The target is an ESAT-6-like protein from Nocardiaceae.

Target sequence: MATDDQPLNVVPDAVTAVGRRAYDIAQQLKSGSIALDREVQALFDTWKGSAADAYREGWDDMQDGAMKAWDALTDLASKLGVSASTLRDQDTSNAAPISSLQLD

Starting nanobody, numbered sequentially rather than by an antibody scheme: QVQLQESGGGLVQAGGSLRLSCTTSGFNSNRYVISWFRQAPGEEREFVGAIIPRYGLIDYADSVKGRFTISRDNAKNTFYLQMNSLKTEDTAVYYCAARRDWDYDVSDYEYYDYWGQGTQVTVSS

Predicted structure:
């Protein structure tokens, strides 16, 4: 047994590449979730009543869970070596003004 | 029951800074648009800025952009309006408000269902 000097805390390039991939997927899913939420919320402009209320509550529950999942995927990317400044810059870029999302 | 309570208003000299707080209770604010409006005497309520907390999306009226900042506390029940470089025309009663629907124009005060009682901000020259 000739060698045991490799430390286990080295992050291989392949692991970092997976981290970047995970970050990119998380941002795409966040953007898609926001866009779909706008479409779903627009249903309630004209759809009223207890059935609409129940559907909206279920949608909101699912959307809350989806955002938590996408945030967790972003966290994984950070632990796989994606730089904090890269993550911060991407988050700022993806936090578009409300007006750019049909609110203004 | 949905409640919003503003605090932090007061008298400040032009060029100064002030931070307003809006404490929310009785609802999940992540499912709402939370906004700041202001009203000077004899005028209609004017949009200042809005946040959609679920997504961290924030927008400002052009008249305050670059001077005012909306943020949220870690406990997710208090929203802040940091007002810098204050001008005498910023004098008004400041309100926080909440609405469920965010698919409408967030600057239209008529679509907000829940309002705080307001806090006075006075900017002296």

Every structure and binding effect described here is computed; nothing has been measured.

## Mutant 1: L57→V + D59→G

Next to the starting design, our first template, L57→V + D59→G is predicted to bind the target worse. In the template, both of these CDR2 residues rest against the target's I98. L57 also touches target L101, while D59 hydrogen-bonds to the backbone of target S99.

Valine is shorter and glycine has no side chain, so the pair probably covers this greasy patch less well. The mutant has no reliable pose to confirm that, and the template stays.

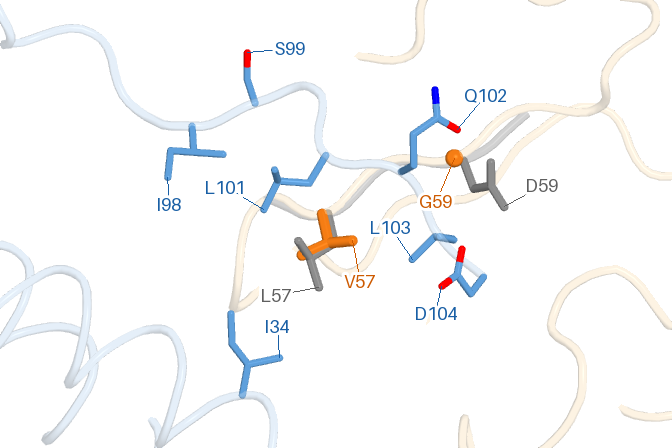
L57→V + D59→G near target I98, S99 and L101, with old side chains in gray, new ones in orange and target residues in blue. Throughout, dashed lines are the polar contacts of just the one model drawn; the discussion ignores those that don't recur across predictions.

## Mutant 2: R54→N

Modelling R54→N suggests far poorer binding. From CDR2, the arginine reaches into an acidic cluster on the target's helices, forming salt bridges with D37, D60 and D64 and lying against Q63 and M67. The mutant cannot be placed with confidence, but a short, neutral asparagine presumably lacks both the reach and the charge for this site. R54 stays.

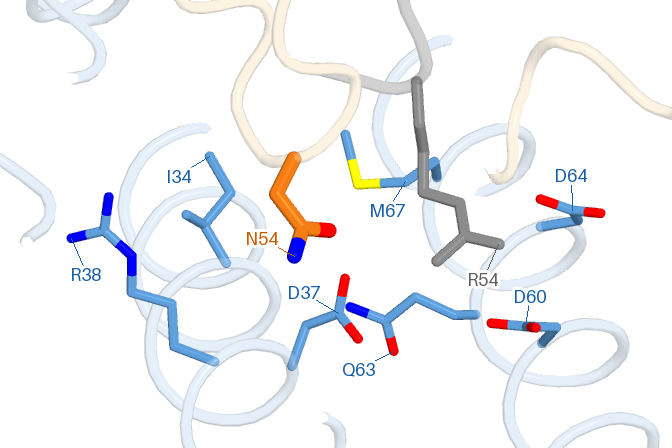
R54→N laid onto the template's pose, near target D37, D60, Q63, D64 and M67.

## Mutant 3: Y55→R

Relative to the template, Y55→R weakens the predicted association. This CDR2 tyrosine packs against the target's I34, D37 and M67 and hydrogen-bonds to D37 and Q63. Arginine might seem a natural partner for D37, but the site is partly hydrophobic and probably prefers a flat ring with a polar tip. No dependable pose emerges, and the replacement is dropped.

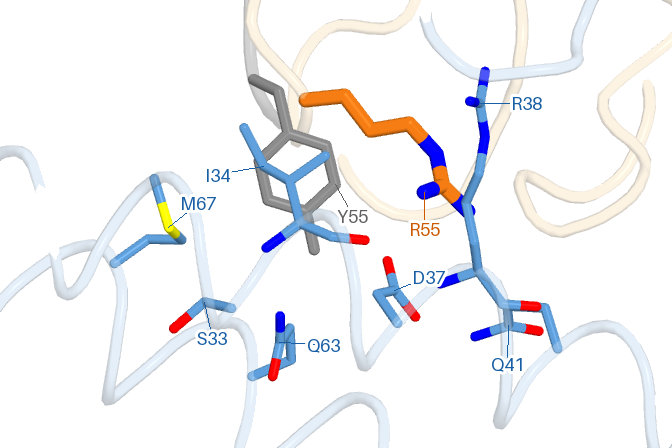
Y55→R overlaid on the template's pose, beside target I34, D37, Q63 and M67.

## Mutant 4: D59→L + W102→M

From what the model says, D59→L + W102→M likely diminishes binding a great deal. Leucine cannot reproduce D59's hydrogen bond to the backbone of target S99. In CDR3, flexible methionine replaces a broad ring that lies against target D37 and R38. Either loss could matter, and with the mutant's pose uncertain, neither can be singled out. Both replacements are discarded.

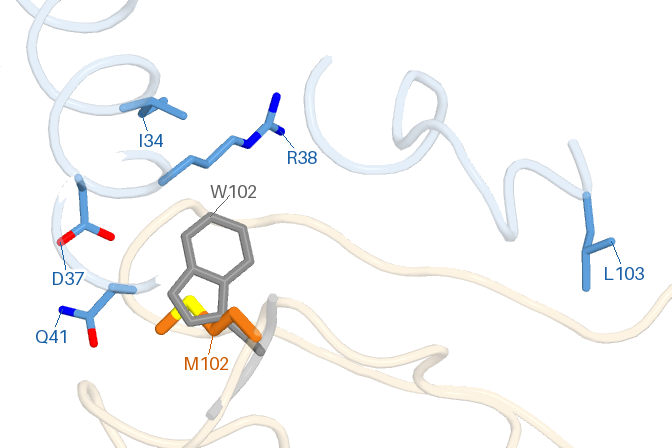
The W102→M replacement near target I34, D37, R38 and Q41.

## Mutant 5: D101→N

The D101→N mutant's affinity is estimated to be higher than the template's. Aspartate at this CDR3 position has mixed company: it forms a salt bridge with target R56 but sits close to the equally negative target D45.

Asparagine keeps the shape, removes the charge and can donate hydrogen bonds. It gives up the salt bridge, settles against target Q41, and hydrogen-bonds to Q41's backbone and to D45. The binder's W102 also gains a hydrogen bond to target D37. Trading repulsion for these contacts appears to outweigh the lost bridge, and this mutant becomes the template.

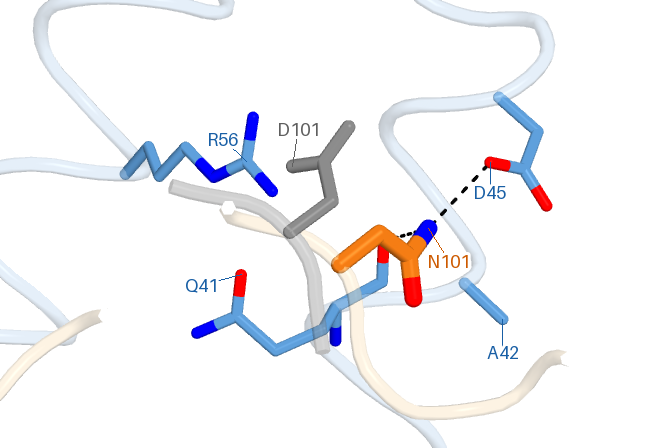
D101→N among target Q41, A42, D45 and R56.

## Mutant 6: R54→N

With R54→N, computed binding deteriorates sharply versus the new template. Here the arginine still bridges to target D37, D60 and D64 and touches Q63, and once again the asparagine version yields no trustworthy pose. The gain at binder position 101 apparently cannot cover for leaving this acidic cluster unpaired, so R54 is retained.

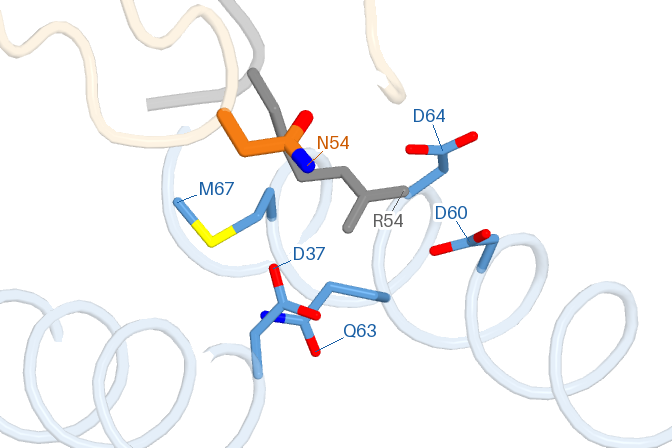
R54→N superimposed on the template's pose, with target D37, D60, Q63 and D64.

## Mutant 7: R31→Y + W102→M

Next to the template, R31→Y + W102→M is expected to bind far worse. R31, in CDR1, forms salt bridges with the target's E57, D61 and D64, which a neutral tyrosine cannot do. W102 lies against target I34, D37 and R38 and hydrogen-bonds to D37, whereas methionine has neither a ring nor a side-chain donor.

Both are plausible losses, but the mutant's placement is unresolved and the two effects cannot be separated. The template is unchanged.

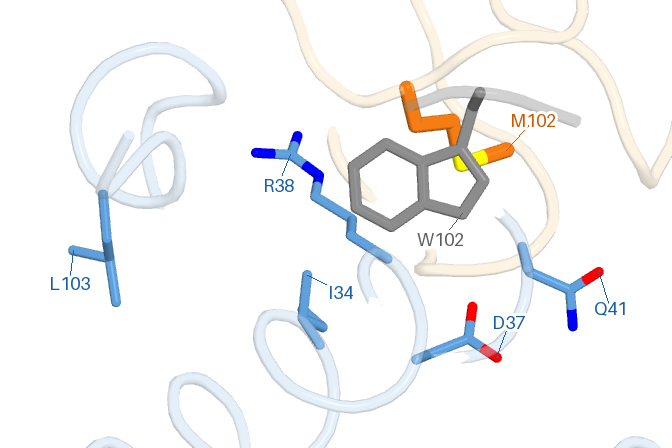
The W102→M replacement beside target I34, D37 and R38.

## Mutant 8: I52→L

Modelling I52→L suggests essentially unchanged binding. In CDR2, isoleucine touches the target's L101, while leucine touches the nearby I98 instead. One hydrophobic contact seems to stand in for another. The binder's W102 also loses its contact with target I34 and its hydrogen bond to D37, with no evident net cost. The template keeps I52.

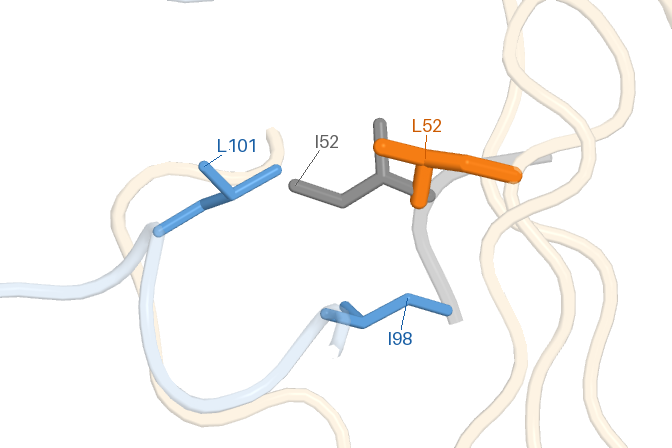
I52→L next to target I98 and L101.

## Mutant 9: I58→T + D103→S

The affinity of I58→T + D103→S is estimated to be close to the template's. I58, in CDR2, only grazes target I98 and L101, and threonine makes no lasting contact there.

In CDR3, D103 rests on target A42 with its charge near target D45. Serine keeps the A42 contact and hydrogen-bonds to D45. That looks favorable, so the contacts alone do not explain the flat result. Neither replacement is adopted from this mutant.

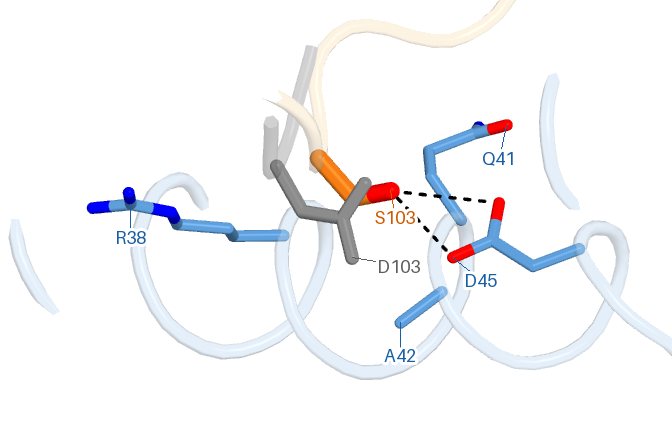
The D103→S replacement near target Q41, A42 and D45.

## Mutant 10: R99→I + D103→S

Relative to the template, R99→I + D103→S strengthens the predicted association. Serine again stays against target A42 and removes a negative charge beside target D45, though this time it forms no hydrogen bond there. The binder's N101 loses its own bond to D45 as well.

At CDR3 position 99, neither arginine nor isoleucine makes steady contact with the target, so any effect is probably indirect, perhaps through loop shape. Charge relief may help too, but D103→S brings no net gain alongside I58→T, so the credit belongs to the pair. Both replacements join D101→N in the template.

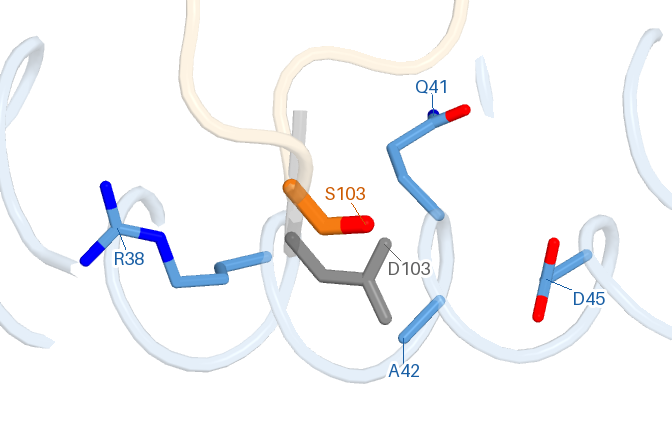
The D103→S replacement with target R38, Q41, A42 and D45.

## Mutant 11: W102→N

According to the model, W102→N likely diminishes binding. Tryptophan spreads across target I34, D37 and R38 and hydrogen-bonds to D37, while the much smaller asparagine merely brushes target Q41, R56 and Q102. The binder's N101 also loses its bond to the Q41 backbone.

New contacts appear elsewhere, including binder D59 with target S99 and binder V106 with target I98, but they seem not to make up for the missing ring. W102 stays.

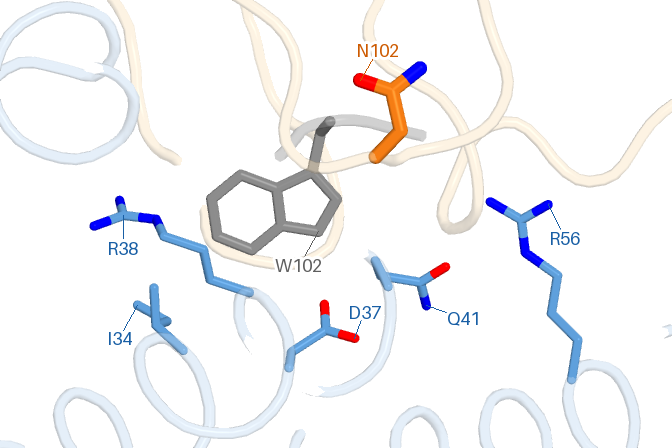
W102→N among target I34, D37, R38, Q41 and R56.

## Mutant 12: N101→S + V106→T

With N101→S + V106→T, modelled binding deteriorates versus the template. N101 packs against target Q41 and hydrogen-bonds to its backbone. Serine, though also polar, only skims target Q41, D45 and R56, and a new hydrogen bond from binder S103 to D45 does not rescue the mutant.

Further along CDR3, position 106 has no stable contact before or after. Serine's short reach is therefore the likelier cause, although it is not tested alone. Neither replacement is kept.

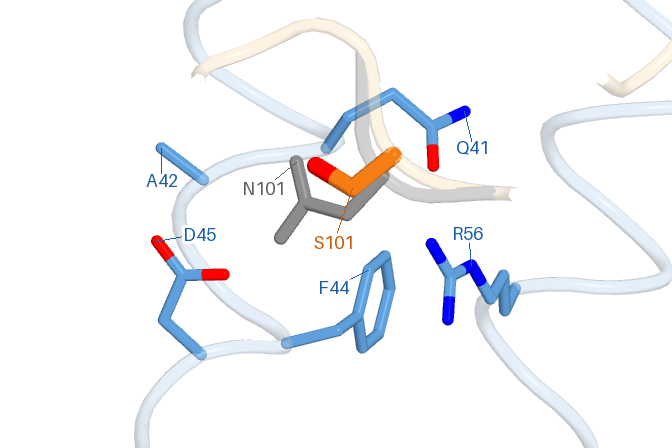
The N101→S replacement near target Q41, D45 and R56.

## Mutant 13: E110→D

Next to the template, E110→D is predicted to bind about equally well. The replacement shortens a CDR3 side chain and preserves its negative charge. Neither version holds a contact with the target, which fits the neutral result, and E110 remains.

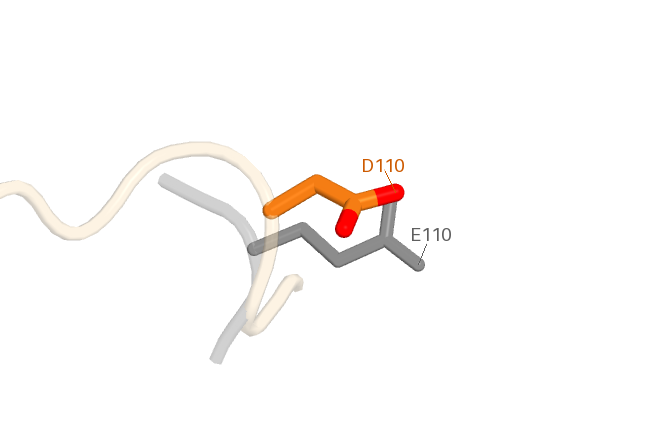
E110→D, with no target residue close enough to be drawn.

## Mutant 14: N101→L

Modelling N101→L suggests much poorer binding. Leucine is roughly asparagine's size, but its side chain cannot hydrogen-bond to the backbone of target Q41, and it makes only glancing contact with target D45 and R56.

Its CDR3 neighbors suffer too: W102 lets go of target D37, and S103 leaves target A42. This suggests that the amide helps seat this whole stretch of the loop. The template keeps N101.

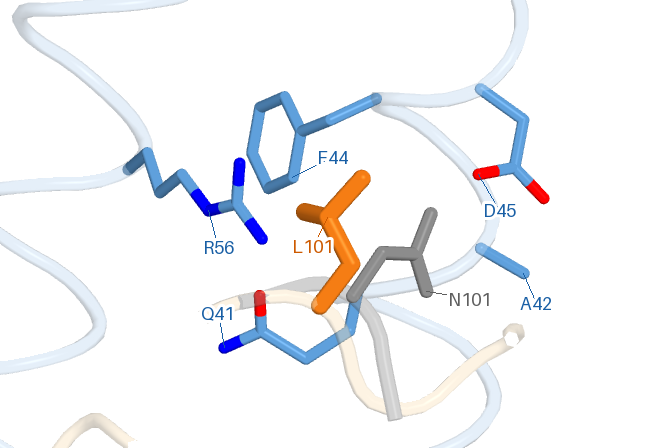
N101→L beside target Q41, A42, D45 and R56.

## Mutant 15: R54→L + D59→T

Relative to the template, R54→L + D59→T greatly weakens the computed association. Leucine preserves arginine's packing against target Q63 and M67 but loses the salt bridges to D37, D60 and D64, along with a hydrogen bond to the D60 backbone. Threonine leaves target I98 and scarcely reaches Q102, while the binder's N101 swaps its contacts with target Q41 for a bond to D45.

D59→T may contribute, but together with R54→N, this result suggests that position 54 needs its charge. Both replacements are dropped.

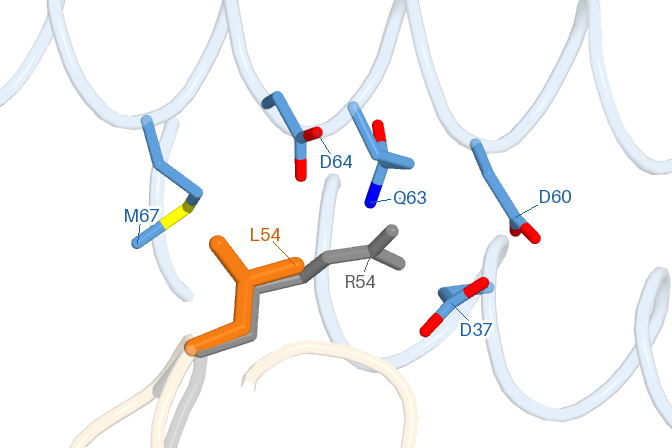
The R54→L replacement among target D37, D60, Q63, D64 and M67.

## Mutant 16: S103→T + Y104→S

From what the model says, S103→T + Y104→S likely diminishes binding. In the template's CDR3, S103 touches target A42, and Y104 both leans on and hydrogen-bonds to target D45. Threonine finds no consistent contact, and the new serine only grazes target Q102.

The binder's N101 also slips off target Q41, although V106 picks up target I98. Either the added branch or the missing ring could be unseating the loop. The template stands.

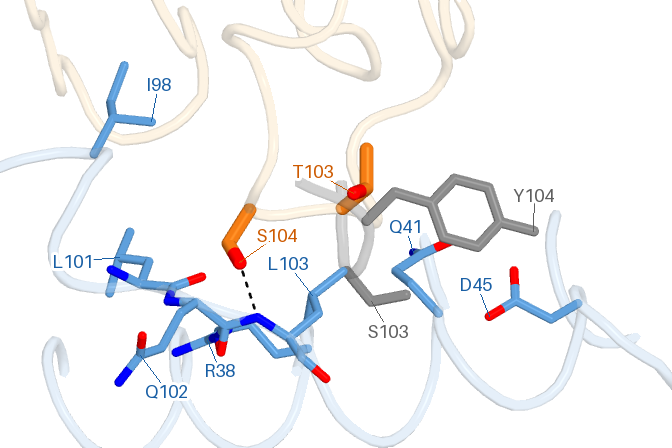
S103→T + Y104→S with target R38, Q41, D45 and Q102.

## What this target wants from a binder

The best design is mutant 10, carrying R99→I + D101→N + D103→S. It is predicted to bind far better than the starting nanobody, and its interface is modelled with moderate confidence.

Final sequence: QVQLQESGGGLVQAGGSLRLSCTTSGFNSNRYVISWFRQAPGEEREFVGAIIPRYGLIDYADSVKGRFTISRDNAKNTFYLQMNSLKTEDTAVYYCAAIRNWSYDVSDYEYYDYWGQGTQVTVSS

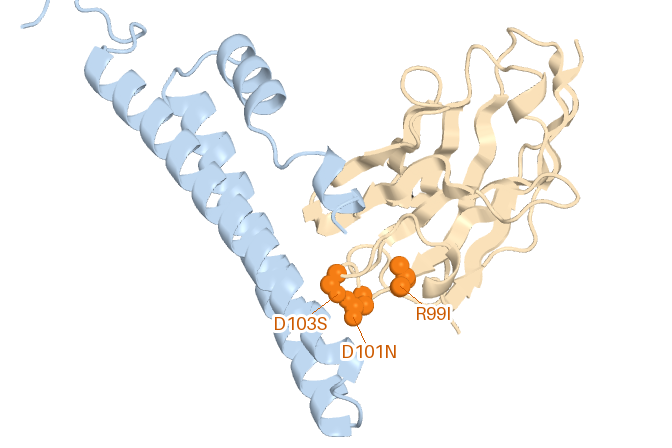
The final complex, with the target in pale blue, the binder in pale orange and the side chains of R99→I + D101→N + D103→S as orange spheres.

The predictions favor long, positive side chains facing the target's acidic helices. The clearest case is binder R54, paired with target D37, D60 and D64. R31 plays a similar role at target E57, D61 and D64, though it is never replaced alone.

They also favor aromatic residues that both pack and hydrogen-bond: Y55 and W102 around target I34 and D37, and probably Y104 at D45. Near target Q41 and D45, neutral polar groups are preferred. Asparagine at binder position 101 beats aspartate and leucine, and probably serine, while serine at 103 is favored in combination with isoleucine at 99. Conservative replacements at 52 and 110 make little difference.

For predicted binding, avoid neutralizing R54, giving up the interface rings, or placing either a negative charge or a greasy side chain at position 101. Trimming L57 and D59 together, beside the target's I98, is also disfavored.